# A minibinder on the flank of a soybean hydrolase-like domain

The surface covered by the binder ran from an exposed β-strand of the target across a neighbouring helix and out to several loops. The target was a KANL3/Tex30 alpha/beta hydrolase-like domain-containing protein from Glycine subgen. Soja.

Target sequence: MVACMKDINVSAVVCLGYPLKGINGAVRDETLLQLTVPTKFVQGSKDALCPLEKLEATRKKMKVPNELHVIDGGDHSFKIGKKHLQANNSTQDEAEDVAVQAIAAFFFRSLEG

Starting binder: SIFDLLRIRPRIVPRIEKIIRKRASDLEVEARPRNFNENDPEFEPASEGEIEFFIMILLRRKQ

Modelled complex:
């Protein structure tokens, strides 16, 4: 985390599966509060390492512009269970496509130029 | 590698790189796997491996 903030050419950051709540229960928000560029989070809704309500609280404390894309039904690896996909008449590839487009759009918006 | 453990996420990175390269020659994308264990010498893992890994994608301007 900190090493990317030493690179003056970094314009924006995307975190895929940030482990906000570690296995031992620690909340890892201090590192995020040190970010100095626009930041986007991509998180599975079933990712036990990142309860979304805790991430929302952290996002409110961050001083940089930030966004969240949720992969509905996704775990820490963004894998969506077969039953969830069938119930929503969707595919893993479609969910990944949506995430890819959301990330690209964020990067271009972050440049505003 | 961490990319092997997170197979679905590694597919996202190359697609992002392709989109950025196509639209903006003065930009590049760098994916860095991160593990909090790497930067905390006092860390005692509760279990092995992949659970505390994540991927950080950096958008960089070429100057």
């Amino acid at each position: 985390m900190v090493a990317c903030m030493k690179d003056i050419n970094v314009s924006a950051v995307v975190c895929l599966g940030y482990p906000l709540k570690g296995i031992n229960g620690a909340v890892r928000d201090e590192t995020l509060l040190q970010l100095t560029v626009p930041t986007k989070f991509v998180q599975g809704s079933k990712d036990a390492l990142c309860p979304l309500e805790k991430l929302e609280a952290t996002r409110k404390k961050m001083k940089v512009p930030n966004e969240l894309h949720v992969i509905d039904g996704g775990d820490h690896s963004f894998k969506i269970g077969k039953k969830h996909l069938q119930a929503n008449n969707s595919t893993q590839d479609e969910a990944e496509d949506v995430a890819v487009q959301a990330i690209a759009a964020f990067f271009f918006r972050s440049l505003e130029g | 590698s961490i990319f092997d453990l997170l197979r679905i996420r590694p597919r996202i990175v190359p697609r992002i790189e392709k989109i950025i390269r196509k639209r903006a020659s003065d930009l590049e994308v760098e994916a860095r796997p991160r593990n909090f264990n790497e930067n905390d010498p006092e860390f005692e893992p509760a279990s092995e491996g992949e659970i505390e890994f994540f991927i950080m994608i950096l958008l960089r301007r070429k100057q």

The binder's second strand paired with the target's backbone between Asn9 and Leu16, while its first helix lay against the target's Val100, Ala104, Phe107 and Phe108. All structures and effects here came from computed models of the interface, and none from experiment. Each candidate was made from, and compared with, the best design so far, called the template.

## R9Q/I16V/R60K

R9Q/I16V/R60K left predicted binding about the same. Binder Gln9 lost the arginine's hydrogen bonds to target Leu16 and His76, but Val16 kept the isoleucine's hydrophobic partners, and Lys60 preserved the salt bridge to target Asp7. The starting design remained the template.

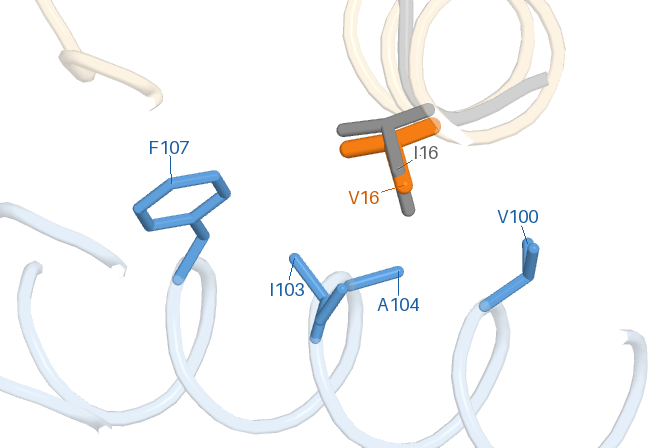
I16V beside target Val100, Ile103 and Phe107, with the old side chain gray, the new one orange and target residues blue. Only one of the repeated predictions is pictured each time, with dashes for its possible hydrogen bonds; only those that persist from model to model count as bonds in the text.

## I20Q

I20Q was predicted to impair binding severely, with no reliable placement of the binder. In the binder's helix, Ile20 had rested on target Phe107 and Phe108. A polar amide probably made a poor partner for those rings.

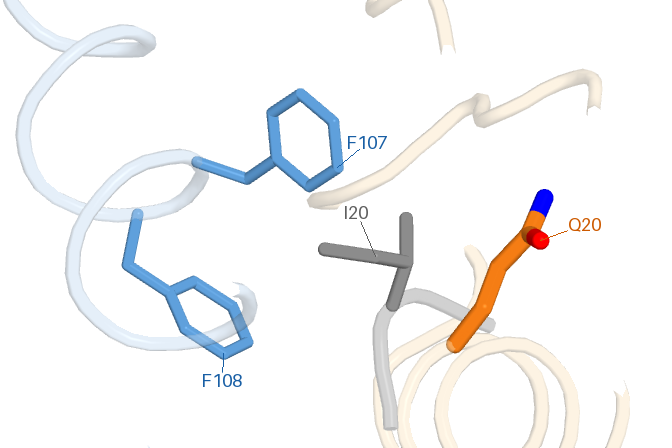
I20Q with target Phe107 and Phe108.

## M56Y

M56Y made little difference to predicted binding and was not kept. On the binder's pairing strand, methionine had touched target Met1, Cys4 and Val13; tyrosine touched Cys4 and Cys15, suggesting room for either shape.

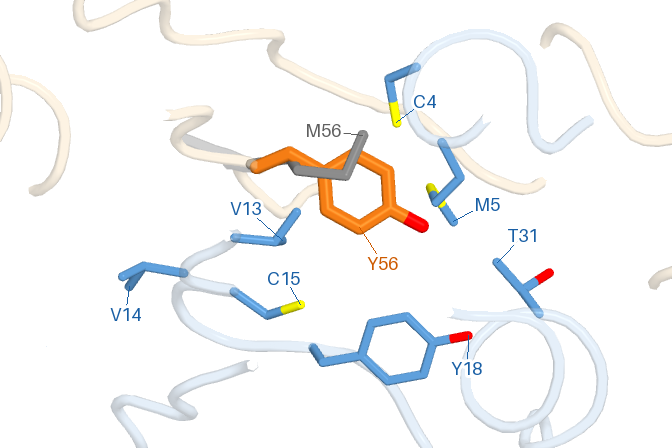
M56Y near target Cys4, Val13 and Cys15.

## R23I/L59W/R60F

R23I/L59W/R60F gave a far poorer predicted binder, whose position was uncertain. Binder Arg23 had lain against target Phe108, Leu59 against Ala12, Phe107 and Leu111, and Arg60 had paired with Asp7. Crowding by tryptophan or loss of the charge pair could have contributed.

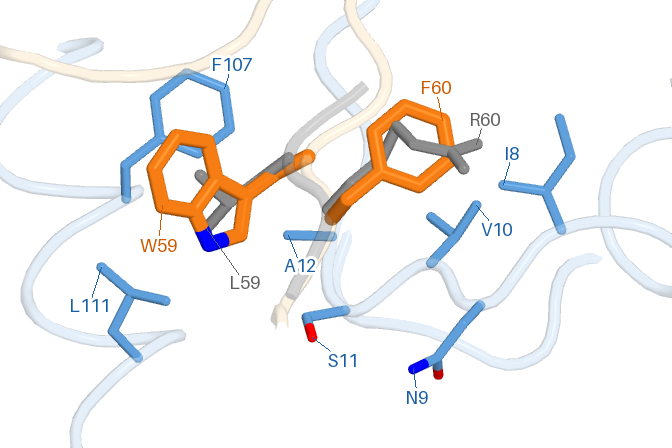
L59W and R60F near target Asn9, Ala12, Phe107 and Leu111.

## R23I/F36G/S47G

R23I/F36G/S47G was predicted to impair binding. Binder Ile23 no longer reached target Phe108, and Gly36 gave up the ring that had covered target Tyr18, Pro19 and Arg28. Binder Ser47 had had only a marginal contact to lose, so the first two seemed likelier causes.

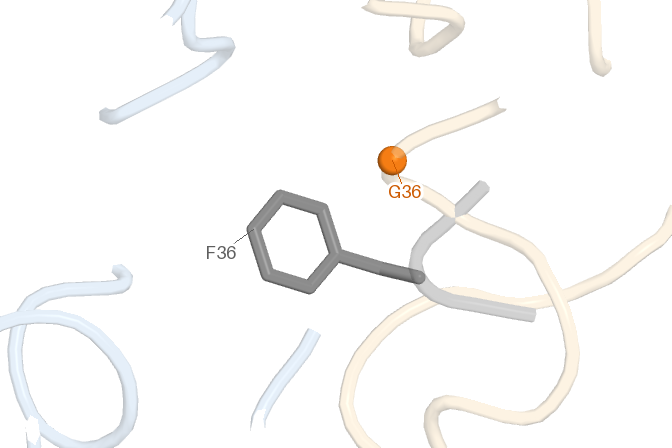
F36G, with the old binder laid onto the new pose and no target residue close enough to draw.

## I12A/I57V/L59Q

With I12A/I57V/L59Q, predicted binding fell steeply, and the binder shifted. Its Ala12 lost target Phe78 and only grazed Val100. Its Val57 and Gln59 lost their backbone pairing and their contacts with target Phe107, moving toward Val10. Removing so much hydrophobic surface plausibly unseated the strand.

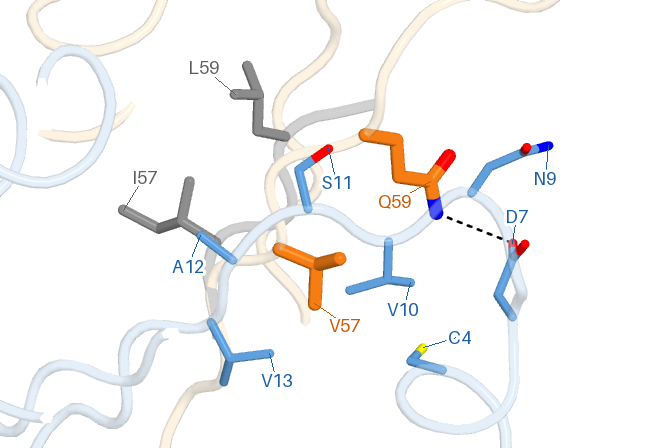
L59Q and I57V near target Asp7, Asn9 and Val10, with the old binder laid onto the new pose.

## I19F

I19F produced a much poorer predicted binder. Binder Ile19 had sat on target Ala104; phenylalanine reached Phe108 as well, but the binder moved and its loop lost hydrogen bonds to target His76 and Ile23. The ring was probably too bulky between the helices.

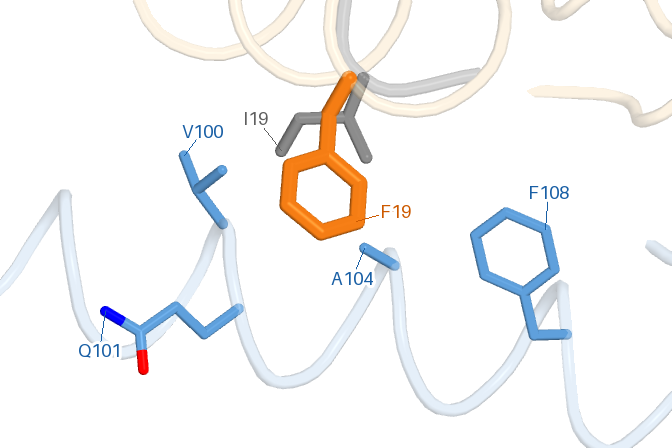
I19F with target Ala104 and Phe108.

## R34P/E50L/E52M

R34P/E50L/E52M was predicted to impair binding greatly. Binder Leu50 gained target Leu49, but Met52 lost the glutamate's salt bridge to target Arg28 and hydrogen bond to Ile23. Proline at binder position 34, previously hardly in contact, may also have distorted the first strand, since nearby Phe36 left target Tyr18 and Pro19.

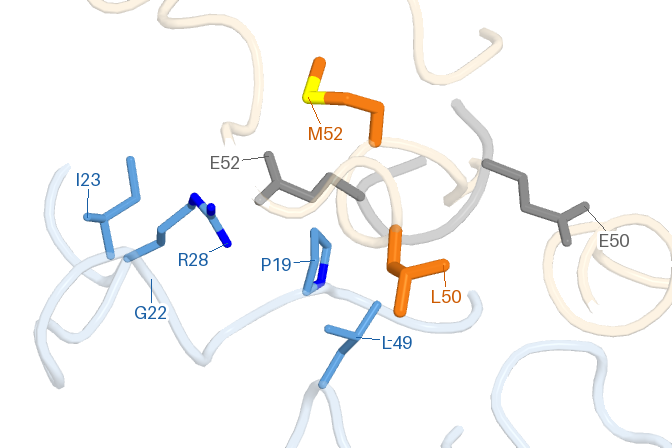
E52M and E50L near target Ile23, Arg28 and Leu49.

## I16V/L27Y/F54Y

I16V/L27Y/F54Y was predicted to improve binding and became the template. Binder Val16 still touched target Val100, Ile103 and Phe107, and Tyr27 took over the contact with Leu111. Binder Tyr54 kept target Tyr18 and Pro19 but lost Met1 and Cys15, while binder Val29 newly reached target Phe107. These modest rearrangements did not reveal which change helped.

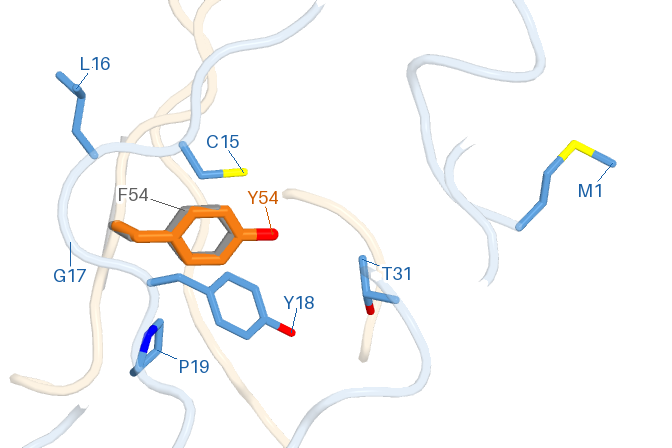
F54Y with target Cys15, Tyr18 and Pro19.

## I57L

I57L left predicted binding essentially level, and the template stood. Like isoleucine, binder Leu57 paired with the backbone of target Val14 and touched Leu16 and Phe107. Added packing against Val14 brought no clear gain.

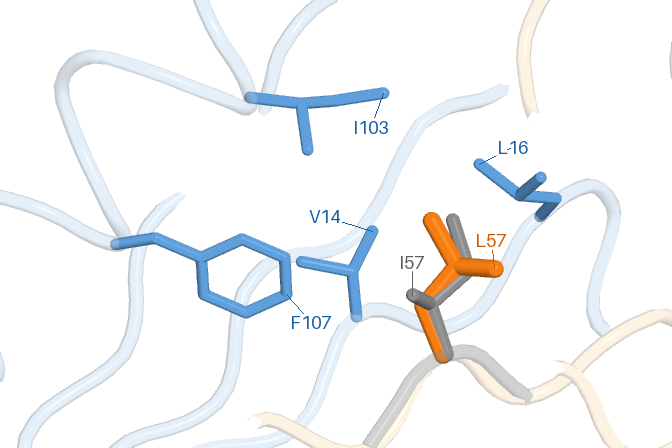
I57L among target Val14, Leu16 and Phe107.

## I55M/I57L/L58V

I55M/I57L/L58V was neither a better nor a poorer predicted binder and was set aside. Binder Met55 and Leu57 maintained the pairing with target Leu16 and Val14, while Val58 kept Val13 and traded Cys4 for Val10. The strand apparently tolerated these similar hydrophobic side chains.

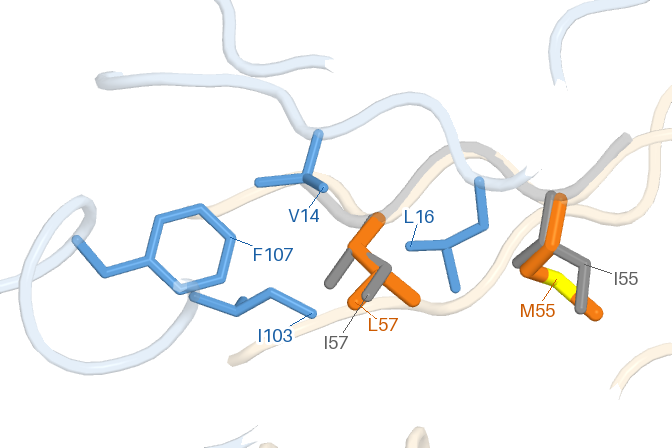
I57L and I55M near target Val14, Leu16 and Phe107.

## D40N

D40N had no appreciable effect on predicted binding and was dropped. Neither side chain in this binder loop made lasting contact with the target.

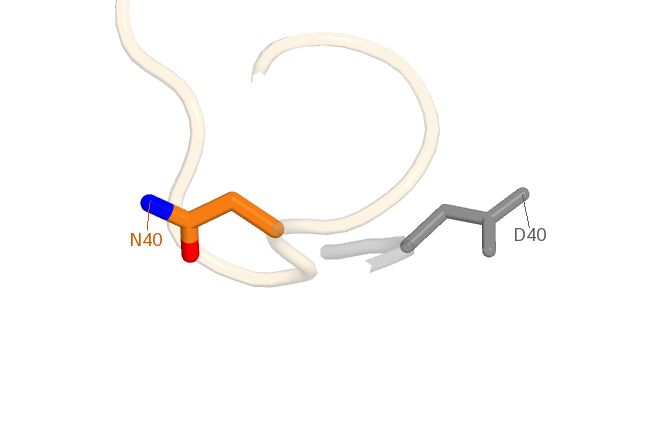
D40N, with no target residue close enough to draw.

## R9A/E52D/I57L

Predicted binding hardly moved with R9A/E52D/I57L, so the template stayed. Binder Ala9 lost target Ser77 and Phe78, and Leu57 kept its pairing though it lost Phe107. Binder Asp52 retained the salt bridge to target Arg28, suggesting that a shorter acid sufficed.

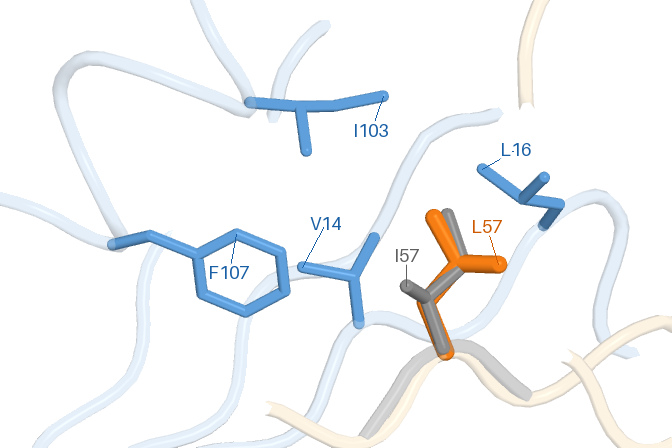
I57L near target Val14, Leu16 and Phe107.

## I55M

I55M alone gave a comparable predicted binder and was not adopted. Both side chains lay against target Leu16, and the backbone hydrogen bonding, available to either residue, persisted.

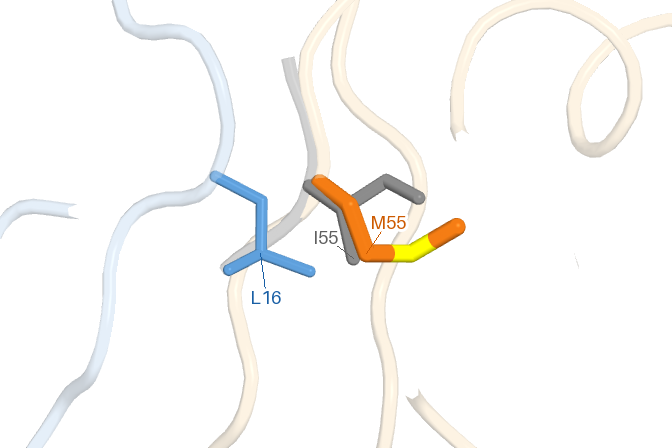
I55M beside target Leu16.

## F36L/E52V/L58P

F36L/E52V/L58P was predicted to impair binding sharply, and the binder slid out of place. Its Leu36 lost target Pro19 and Arg28, Val52 lost the Arg28 salt bridge, and Pro58 lost Cys4 and Val13. Proline suits β-strands poorly and may explain why binder Ile55 no longer paired with target Leu16, though it was not tested alone.

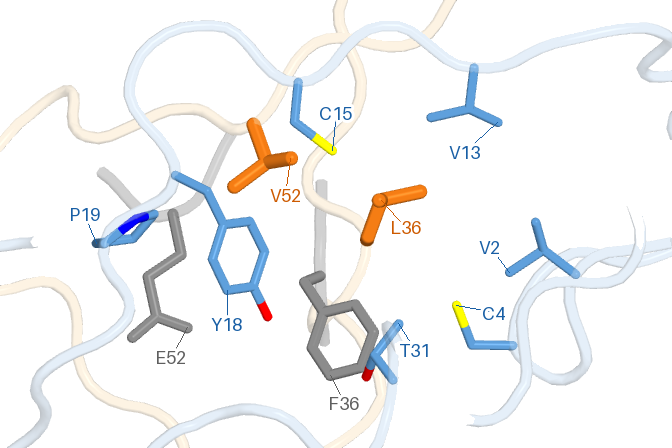
F36L and E52V near target Cys15, Tyr18 and Pro19, with the old binder laid onto the new pose.

## P14R

P14R yielded a better predicted binder and became the template. Neither residue at binder position 14 steadily touched the target, and the only gain was binder Glu52 meeting target Pro19, so contacts explained little. Replacing proline may have steadied the binder's helix by restoring a backbone hydrogen-bond donor.

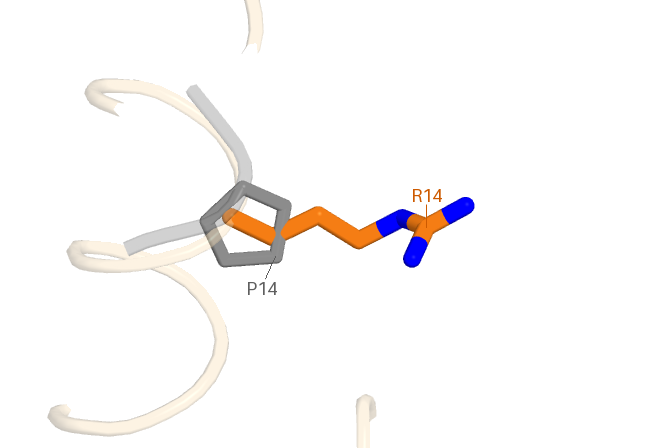
P14R, with no target residue close enough to draw.

## I55M

On the new template, I55M again left predicted binding much the same and was not retained. Binder Met55 reproduced the isoleucine's packing and backbone pairing with target Leu16.

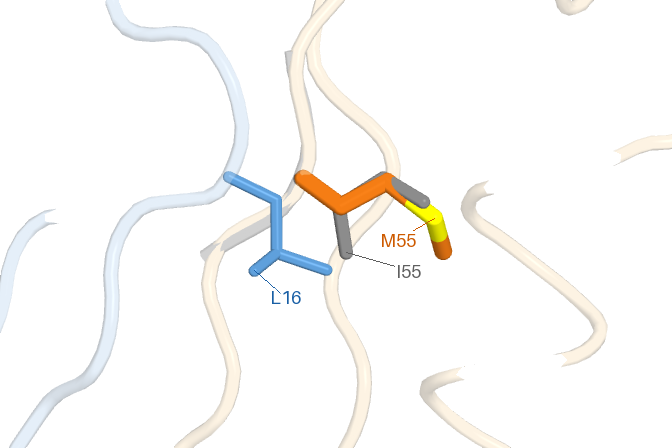
I55M next to target Leu16.

## The resulting design

The best design carried P14R/I16V/L27Y/F54Y. It was a better predicted binder than the starting design, with a confidently modelled interface.

Final binder: SIFDLLRIRPRIVRRVEKIIRKRASDYEVEARPRNFNENDPEFEPASEGEIEFYIMILLRRKQ

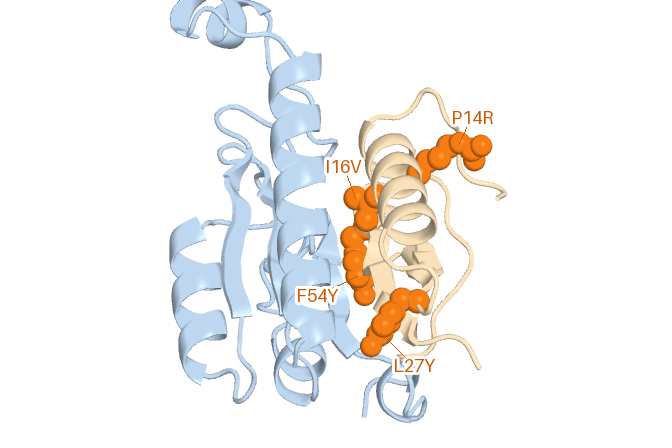
The whole final complex, with the target pale blue, the binder pale orange and side chains that differ from the start as orange spheres.

## What this target wanted

The predictions favored an intact strand pairing, made by binder positions 55, 57, 59 and 61 along the target's Leu16 to Asn9. Isoleucine or methionine suited position 55, isoleucine or leucine 57, and leucine 59. They also favored aliphatic side chains at binder helix positions 12, 16, 19 and 20, facing target Phe78, Val100, Ala104, Phe107 and Phe108.

Around that core, the favored designs had aromatic rings at binder positions 36 and 54 over target Tyr18 and Pro19, an acid at 52 for target Arg28, a basic residue at 60 for target Asp7, and Arg23 against target Phe108. These preferences rested on combined changes and were less certain. Binder Arg9 appeared dispensable.

The clearest things to avoid were glutamine at binder position 20 and phenylalanine at 19. Tryptophan or glutamine at 59 and proline at 58 appeared only in much poorer predicted binders, always alongside other changes. Away from the interface, the predictions favored arginine over proline at binder helix position 14.